# Tuning an antibody against an Aequorivita sorting-domain protein

The target is a secretion system C-terminal sorting domain-containing protein from Aequorivita, possibly a single domain of it.

Target sequence: MADLAGVNDNALANFSLSPNPASGRVNINTTVAGEKHVVVYDVLGKQVINTTVAGNELNISSLKAGVYMVSVTQNKVSATKKLIVQ

Starting antibody Fv: VH: EVQLVESGGGLVQPGGSLRLSCAASGFTSDDDIMNWVRQAPGKGLEWVSYIRAGVGIIYYADSVKGRFTISRDNAKNSLYLQMNSLRAEDTAVYYCAREEPLEIGGVDFFLYAYWGQGTLVTVSS VL: DIVMTQSPLSLPVTPGEPASISCRSSQSRVYSDGNSLVDWYLQKPGQSPQLLIYLASNRASGVPDRFSGSGSGTDFTLKISRVEAEDVGVYYCMQKSNEDTFGQGTRLEIK

Folding the sequences together gives this model.
Amino acid sequence: MADLAGVNDNALANFSLSPNPASGRVNINTTVAGEKHVVVYDVLGKQVINTTVAGNELNISSLKAGVYMVSVTQNKVSATKKLIVQ
Amino acid sequence: EVQLVESGGGLVQPGGSLRLSCAASGFTSDDDIMNWVRQAPGKGLEWVSYIRAGVGIIYYADSVKGRFTISRDNAKNSLYLQMNSLRAEDTAVYYCAREEPLEIGGVDFFLYAYWGQGTLVTVSS
Amino acid sequence: DIVMTQSPLSLPVTPGEPASISCRSSQSRVYSDGNSLVDWYLQKPGQSPQLLIYLASNRASGVPDRFSGSGSGTDFTLKISRVEAEDVGVYYCMQKSNEDTFGQGTRLEIK
């Protein structure tokens, strides 16, 4: 089966951020293993992080407390979720 | 009203260099993907490279890695392909193609929505 | 690299008859919800390619309903229910990933 029909819990749209709220670091968990292109936007839409993550951990120590949007791209497909930094 | 116009093709010797340009109009490049796709005379389509706006994700076909460099200037709405160490097998019509995002279920997919008319590159002594 | 293999490479068709073109990927191209990262393009003689079918089965704007796409996983099919003279050209499947790849093309001709 694995590749014949989409499963919602396989979808990039269901990736998770943990912990959320987070401080210093956050794990970005996708169904498919591998490199993730990660862009973090502030509430004004400015890119405050733009990096490639080989594992799951994103360093957010540079971010001030607030609300951010985290965009993850794998294999030319992208999804975005809200991150709260404390 | 979207238009893509390639330029910079021509005749060049093996080992030479050439820079292709693609002037785009009729849209704002906030989150799209721009591609170079080539077609050797009488042959099929071969994807060469793409670059995604904003995030700057870049990929190359194995056949051109290390020799070609894609770039874009969003202020000028322009796409470029710097081609170095050219070989006879690089002879082709080079198309500029734009992919637009399509959101389905919270996920962005990308579709080749627009193509230019192409510019011919001939690598021959 | 993901290889896309088309069959047949040459397809002569009598006008009014159906046509079917197969495309097989070397790796599965399924994303969520049954969406497959495979598109179909037509390049008419002397023209740039144009999108026909996206995500395996969705017709692009302006494409006649005699064109349909199907398949998932590794096997994809483009069908034309009744071939017309304006359908002449080369049909390409293409998979989308970090490195897009096209099939070899299928030349459709009126016989």

Numbering runs sequentially along each chain, and binder residues carry the prefix VH or VL. All structures and effects described here come from computation, not experiment.

At the start, CDR-H2 lies against target H37, V39, Q47, N50, T73 and S78. Target K76 forms salt bridges with VH E99 and VL D100 and rests against VH I33 and Y50. CDR-H3 and CDR-L1 meet at target V77, while CDR-L3 holds target N75. Each variant is compared with the reference, the best design so far.

## VL S36N

Does VL S36N render the binder less effective? Yes, predicted binding falls. Neither side chain makes steady target contact from this CDR-L1 position, so the effect is probably indirect: neighbouring VL L37 loses target V77, although VH V107 gains target L12.

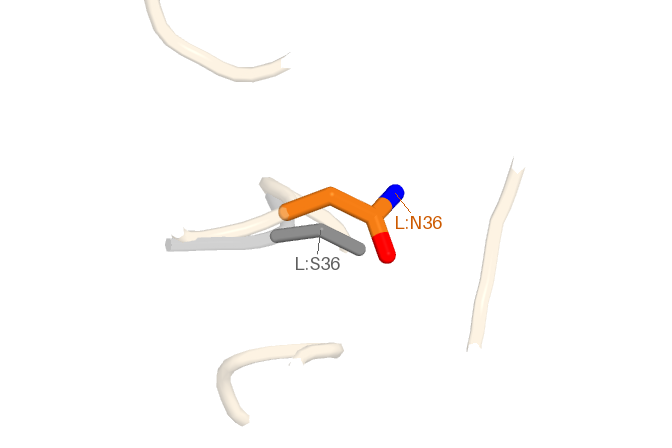
VL S36N has no target residue close enough to draw; close-ups show old side chains in gray, new ones in orange and target residues in blue. These views use one predicted model apiece and draw its polar contacts as dashes; a bond that most other predictions lack is treated as absent in the text.

## VH V55I/I57L

Does VH V55I/I57L leave binding unchanged? No, predicted binding goes up. The larger VH I55 keeps its packing against target V39 and its backbone hydrogen bond to N50, and now reaches H37. VH L57 retains target H37 but gives up T73. Fuller nonpolar coverage may explain the gain, though neither substitution can be credited alone. This variant becomes the reference.

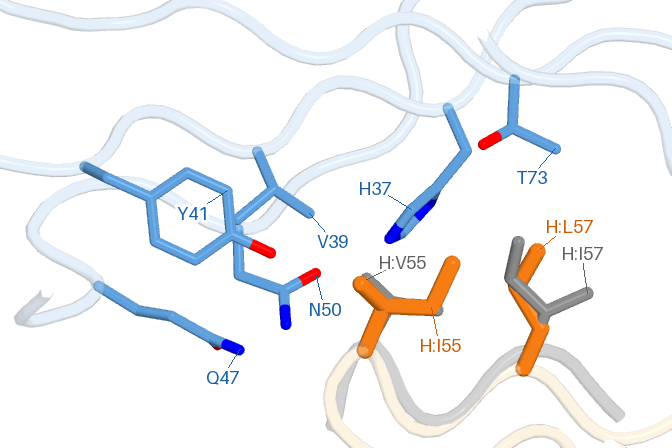
VH V55I/I57L with target H37, V39, N50 and T73.

## VH F110L

Would VH F110L likely compromise the hold on the target? Yes, severely: the prediction no longer settles on a reliable binding pose. VH F110 only grazes target K76, which cannot explain such a loss. Its ring may instead support the shape of CDR-H3.

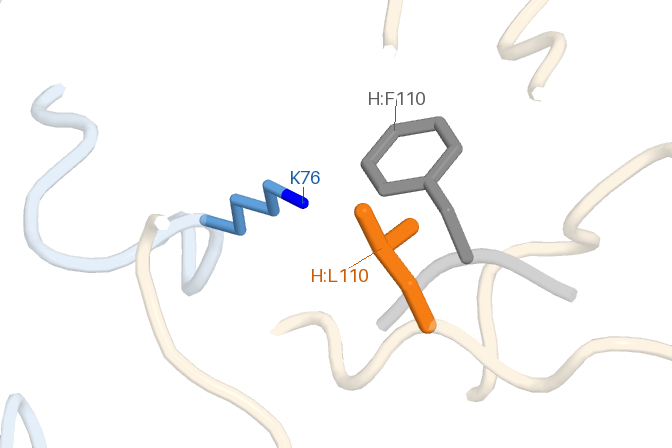
VH F110L beside target K76.

## VL D100H

Is VL D100H a neutral change? No, it is predicted to be highly detrimental, leaving no trustworthy pose. The aspartate in CDR-L3 forms a salt bridge with target K76. Histidine is bulkier and lacks the negative charge, so it probably cannot partner that lysine.

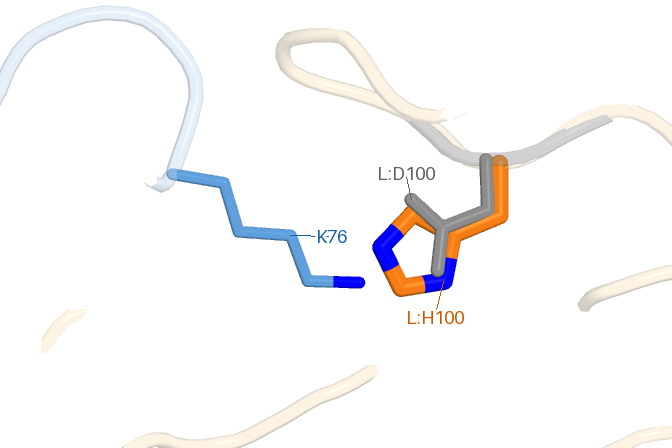
VL D100H, laid onto the earlier design's pose, beside target K76.

## VH I33D/VL S97D

Does VH I33D/VL S97D make the binder less effective? Yes, much less in the model. VH D33 loses the isoleucine's packing against target K76. VL D97 gains a backbone hydrogen bond to that lysine, which the serine only brushed, but the VH E99 salt bridge disappears. Extra acids may disrupt an already well-paired site, though their separate effects are unknown.

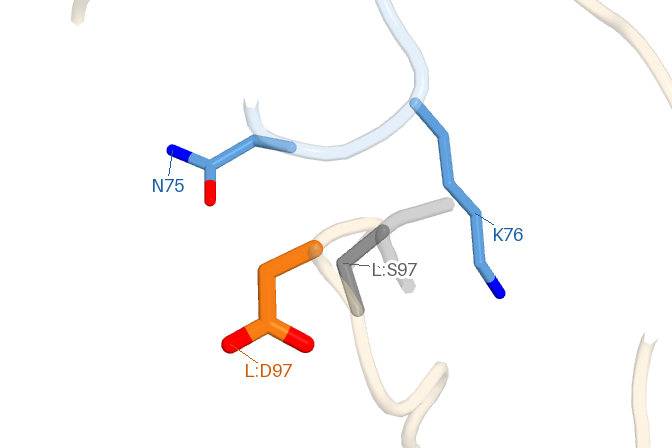
VL S97D with target N75 and K76.

## VH G54S

Does VH G54S leave binding as it was? No, computed binding rises. The backbone hydrogen bond to target Q47 persists, VH I55 adds one to target H37, and VL S97 settles against target N75. Serine is less flexible than glycine and may steady CDR-H2. It joins VH I55 and L57 in the reference.

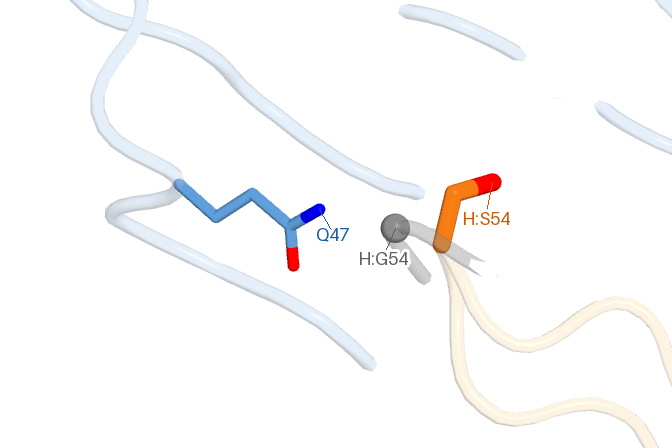
VH G54S beside target Q47.

## VL N98D

Would VL N98D likely weaken the hold? Unlikely; the predicted hold stays about the same. Both residues hydrogen-bond to the backbone of target N75, and the added charge brings no evident benefit. The reference keeps asparagine.

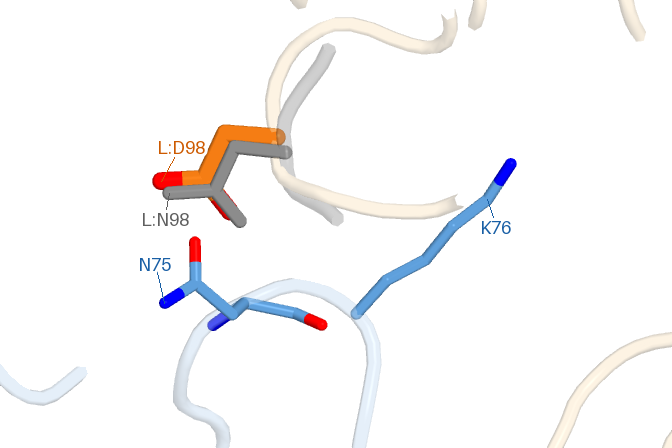
VL N98D with target N75 and K76.

## VL Y31A

Is VL Y31A neutral for binding? Yes, roughly neutral by prediction. The tyrosine hydrogen-bonds to the backbone of target N10 and L12 and lies against N10, A11 and V77, whereas alanine merely skims N8. The contacts do not explain why so little changes. The reference retains tyrosine.

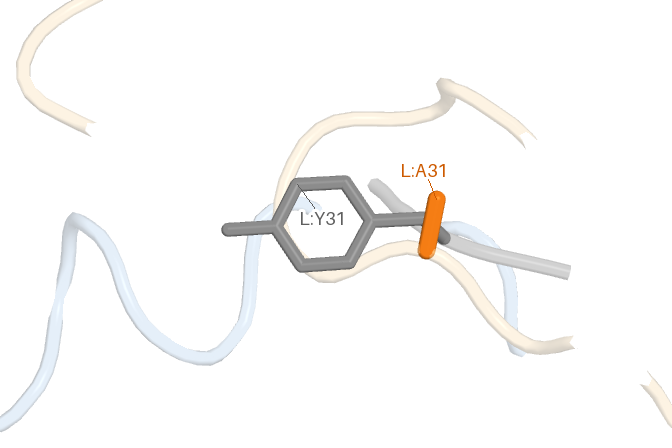
VL Y31A, with the old binder laid onto the new pose and no target residue close enough to draw.

## VH I55V/F110E

Does VH I55V/F110E render the binder less effective? Yes, predicted binding drops sharply. Valine still covers target H37 and V39 but loses the backbone bond to H37, while glutamate, like phenylalanine, hardly meets target K76. VH I33 also loses target K76, and VH R52 loses target S78. The earlier F110L result makes the missing ring a suspect, without clearing the valine.

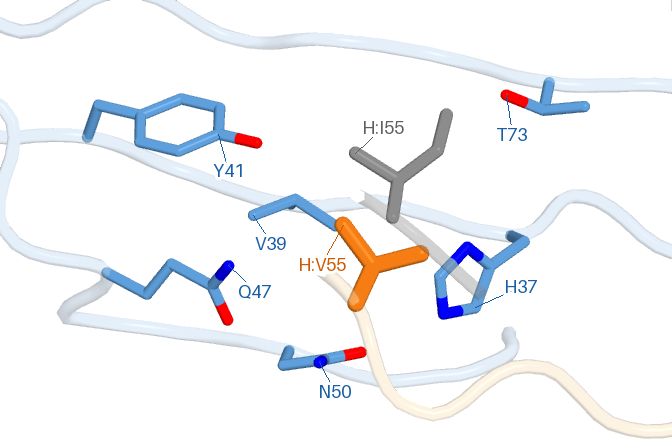
VH I55V with target H37, V39 and N50.

## VH I55N/D108H

Does VH I55N/D108H leave binding unchanged? No, modelled binding goes far down. VH N55 gains a hydrogen bond to target T73 but loses V39 packing and the backbone bond to H37. VH H108 preserves the main-chain pairing with target S78. A polar side chain may suit the V39 patch poorly, though the histidine could also contribute.

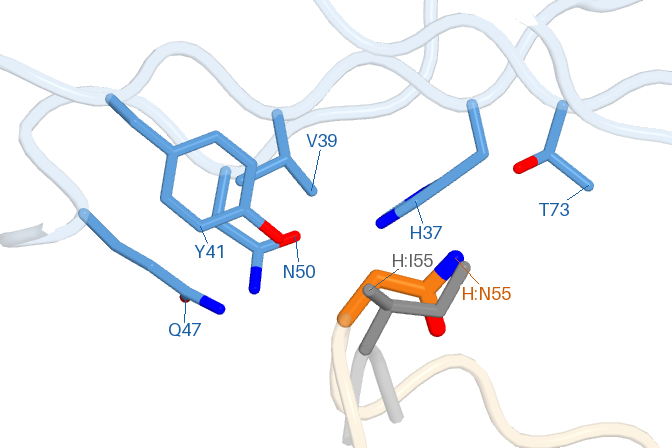
VH I55N with target H37, V39, N50 and T73.

## VH L57I/VL D100I

Would VH L57I/VL D100I likely compromise the hold? Yes, the predicted loss is large. VH I57 regains target T73. VL I100 still lies against target K76 but cannot form a salt bridge, and VL S97 loses target N75. As with D100H, the missing charge is a plausible cause, although this pair does not isolate it.

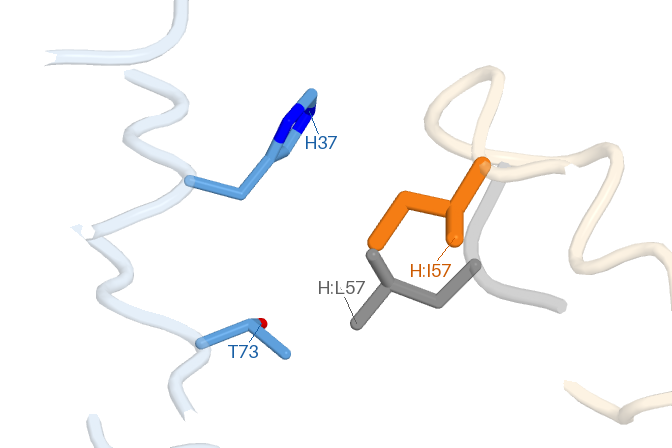
VH L57I with target H37 and T73.

## VH R52L

Is VH R52L a neutral change? No, it is computed to be detrimental. Arginine reaches from CDR-H2 to hydrogen-bond with target S78, while the shorter, nonpolar leucine finds no lasting contact. VL S97 also loses target N75, and closer packing of VH F110 against target K76 apparently cannot compensate.

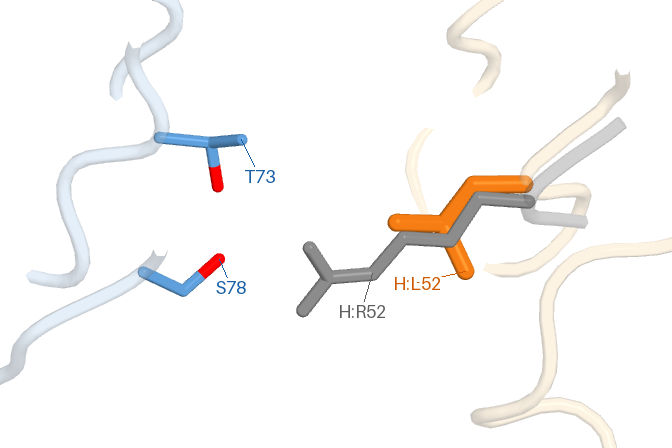
VH R52L with target T73 and S78.

## VH F109Y

Does VH F109Y make the binder less effective? No, it is predicted to be about equally effective. Either ring rests against target V77, so the extra hydroxyl seems tolerated, although the pose shifts. The reference keeps phenylalanine.

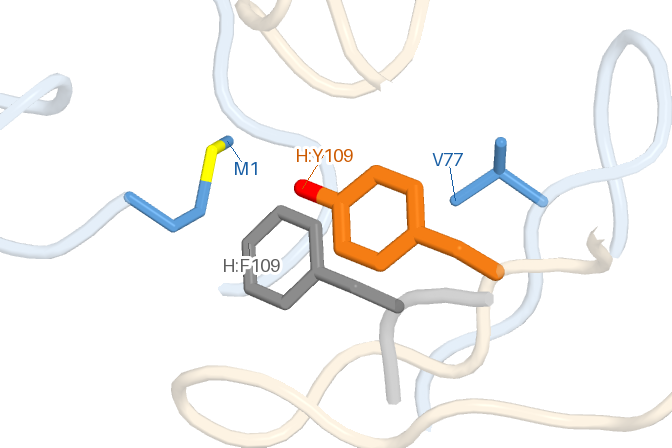
VH F109Y with target M1 and V77.

## VH I55T/VL Y31V

Does VH I55T/VL Y31V leave binding unchanged? No, predicted binding goes down. Threonine retains packing with target H37 and V39 but loses the backbone bond to H37, and VL V31 drops the tyrosine's contacts. New hydrogen bonds, from VH R52 to target T73 and VH Y59 to target E35, do not make up the difference. Since Y31A was tolerated, the smaller, more polar threonine is the likelier cause, though this is unproven.

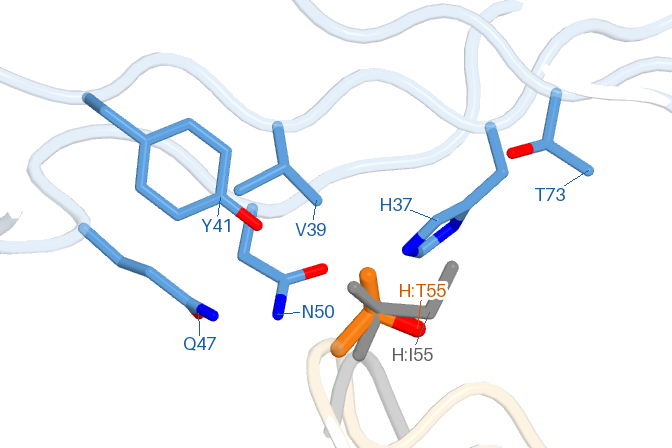
VH I55T with target H37, V39 and N50.

## VH E99D/D108N

Would VH E99D/D108N likely compromise the hold? Yes, it is expected to loosen. VH D99 keeps the salt bridge to target K76, VH N108 keeps the main-chain pairing with target S78, and VL D33 gains target N10. These contacts leave the decline unexplained; the shorter reach at 99 or the lost charge at 108 could matter.

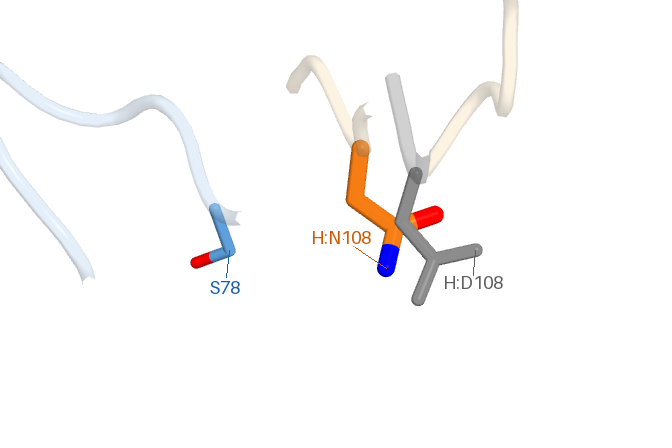
VH D108N beside target S78.

## VH V107N

Is VH V107N neutral for binding? Yes, approximately so in the model. Asparagine keeps valine's packing against target A13 and V77 and adds a hydrogen bond to the A13 backbone. The cost of shedding water from a polar group may cancel that gain. The reference keeps valine.

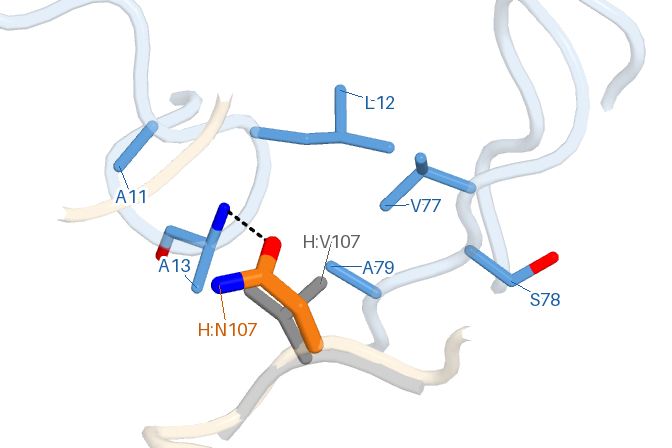
VH V107N with target L12, A13, V77 and S78.

## What this target wants from a binder

The best design carries VH G54S/V55I/I57L. Its predicted binding is far better than the start's, with moderate confidence in the modelled interface.

Final sequence: VH: EVQLVESGGGLVQPGGSLRLSCAASGFTSDDDIMNWVRQAPGKGLEWVSYIRASIGLIYYADSVKGRFTISRDNAKNSLYLQMNSLRAEDTAVYYCAREEPLEIGGVDFFLYAYWGQGTLVTVSS VL: DIVMTQSPLSLPVTPGEPASISCRSSQSRVYSDGNSLVDWYLQKPGQSPQLLIYLASNRASGVPDRFSGSGSGTDFTLKISRVEAEDVGVYYCMQKSNEDTFGQGTRLEIK

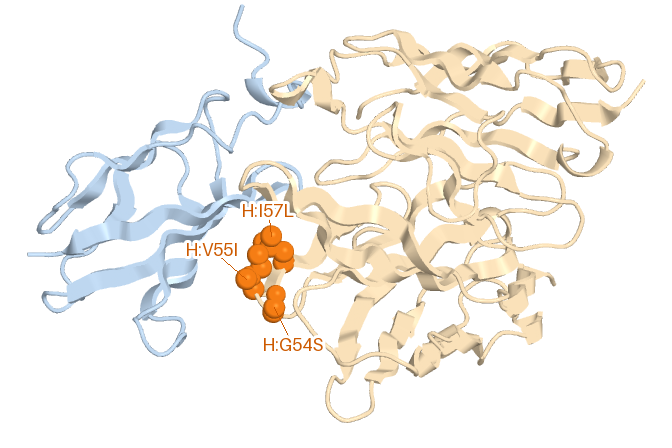
The final complex, with the target in pale blue, the binder in pale orange and side chains that differ from the start as orange spheres.

The predictions favor holding target K76 between the acids VL D100 and VH E99, with VH I33 and Y50 packed alongside. In CDR-H2 they favor serine at VH 54, nonpolar isoleucine and leucine at VH 55 and 57 over target H37 and V39, and arginine at VH 52 to reach target S78. They also favor keeping VH D108, whose backbone pairs with target S78, and the ring of VH F110, despite its minimal contact.

There is more latitude around target V77 and the loop containing A13, where VH F109Y, VH V107N and VL Y31A are each tolerated, as is VL N98D beside target N75. The predictions argue against removing the charge at VL 100, replacing VH F110 or R52, and putting asparagine at VL 36. More tentatively, since they appear only in combinations, they disfavor polar residues at VH 55 and extra acids crowded around target K76.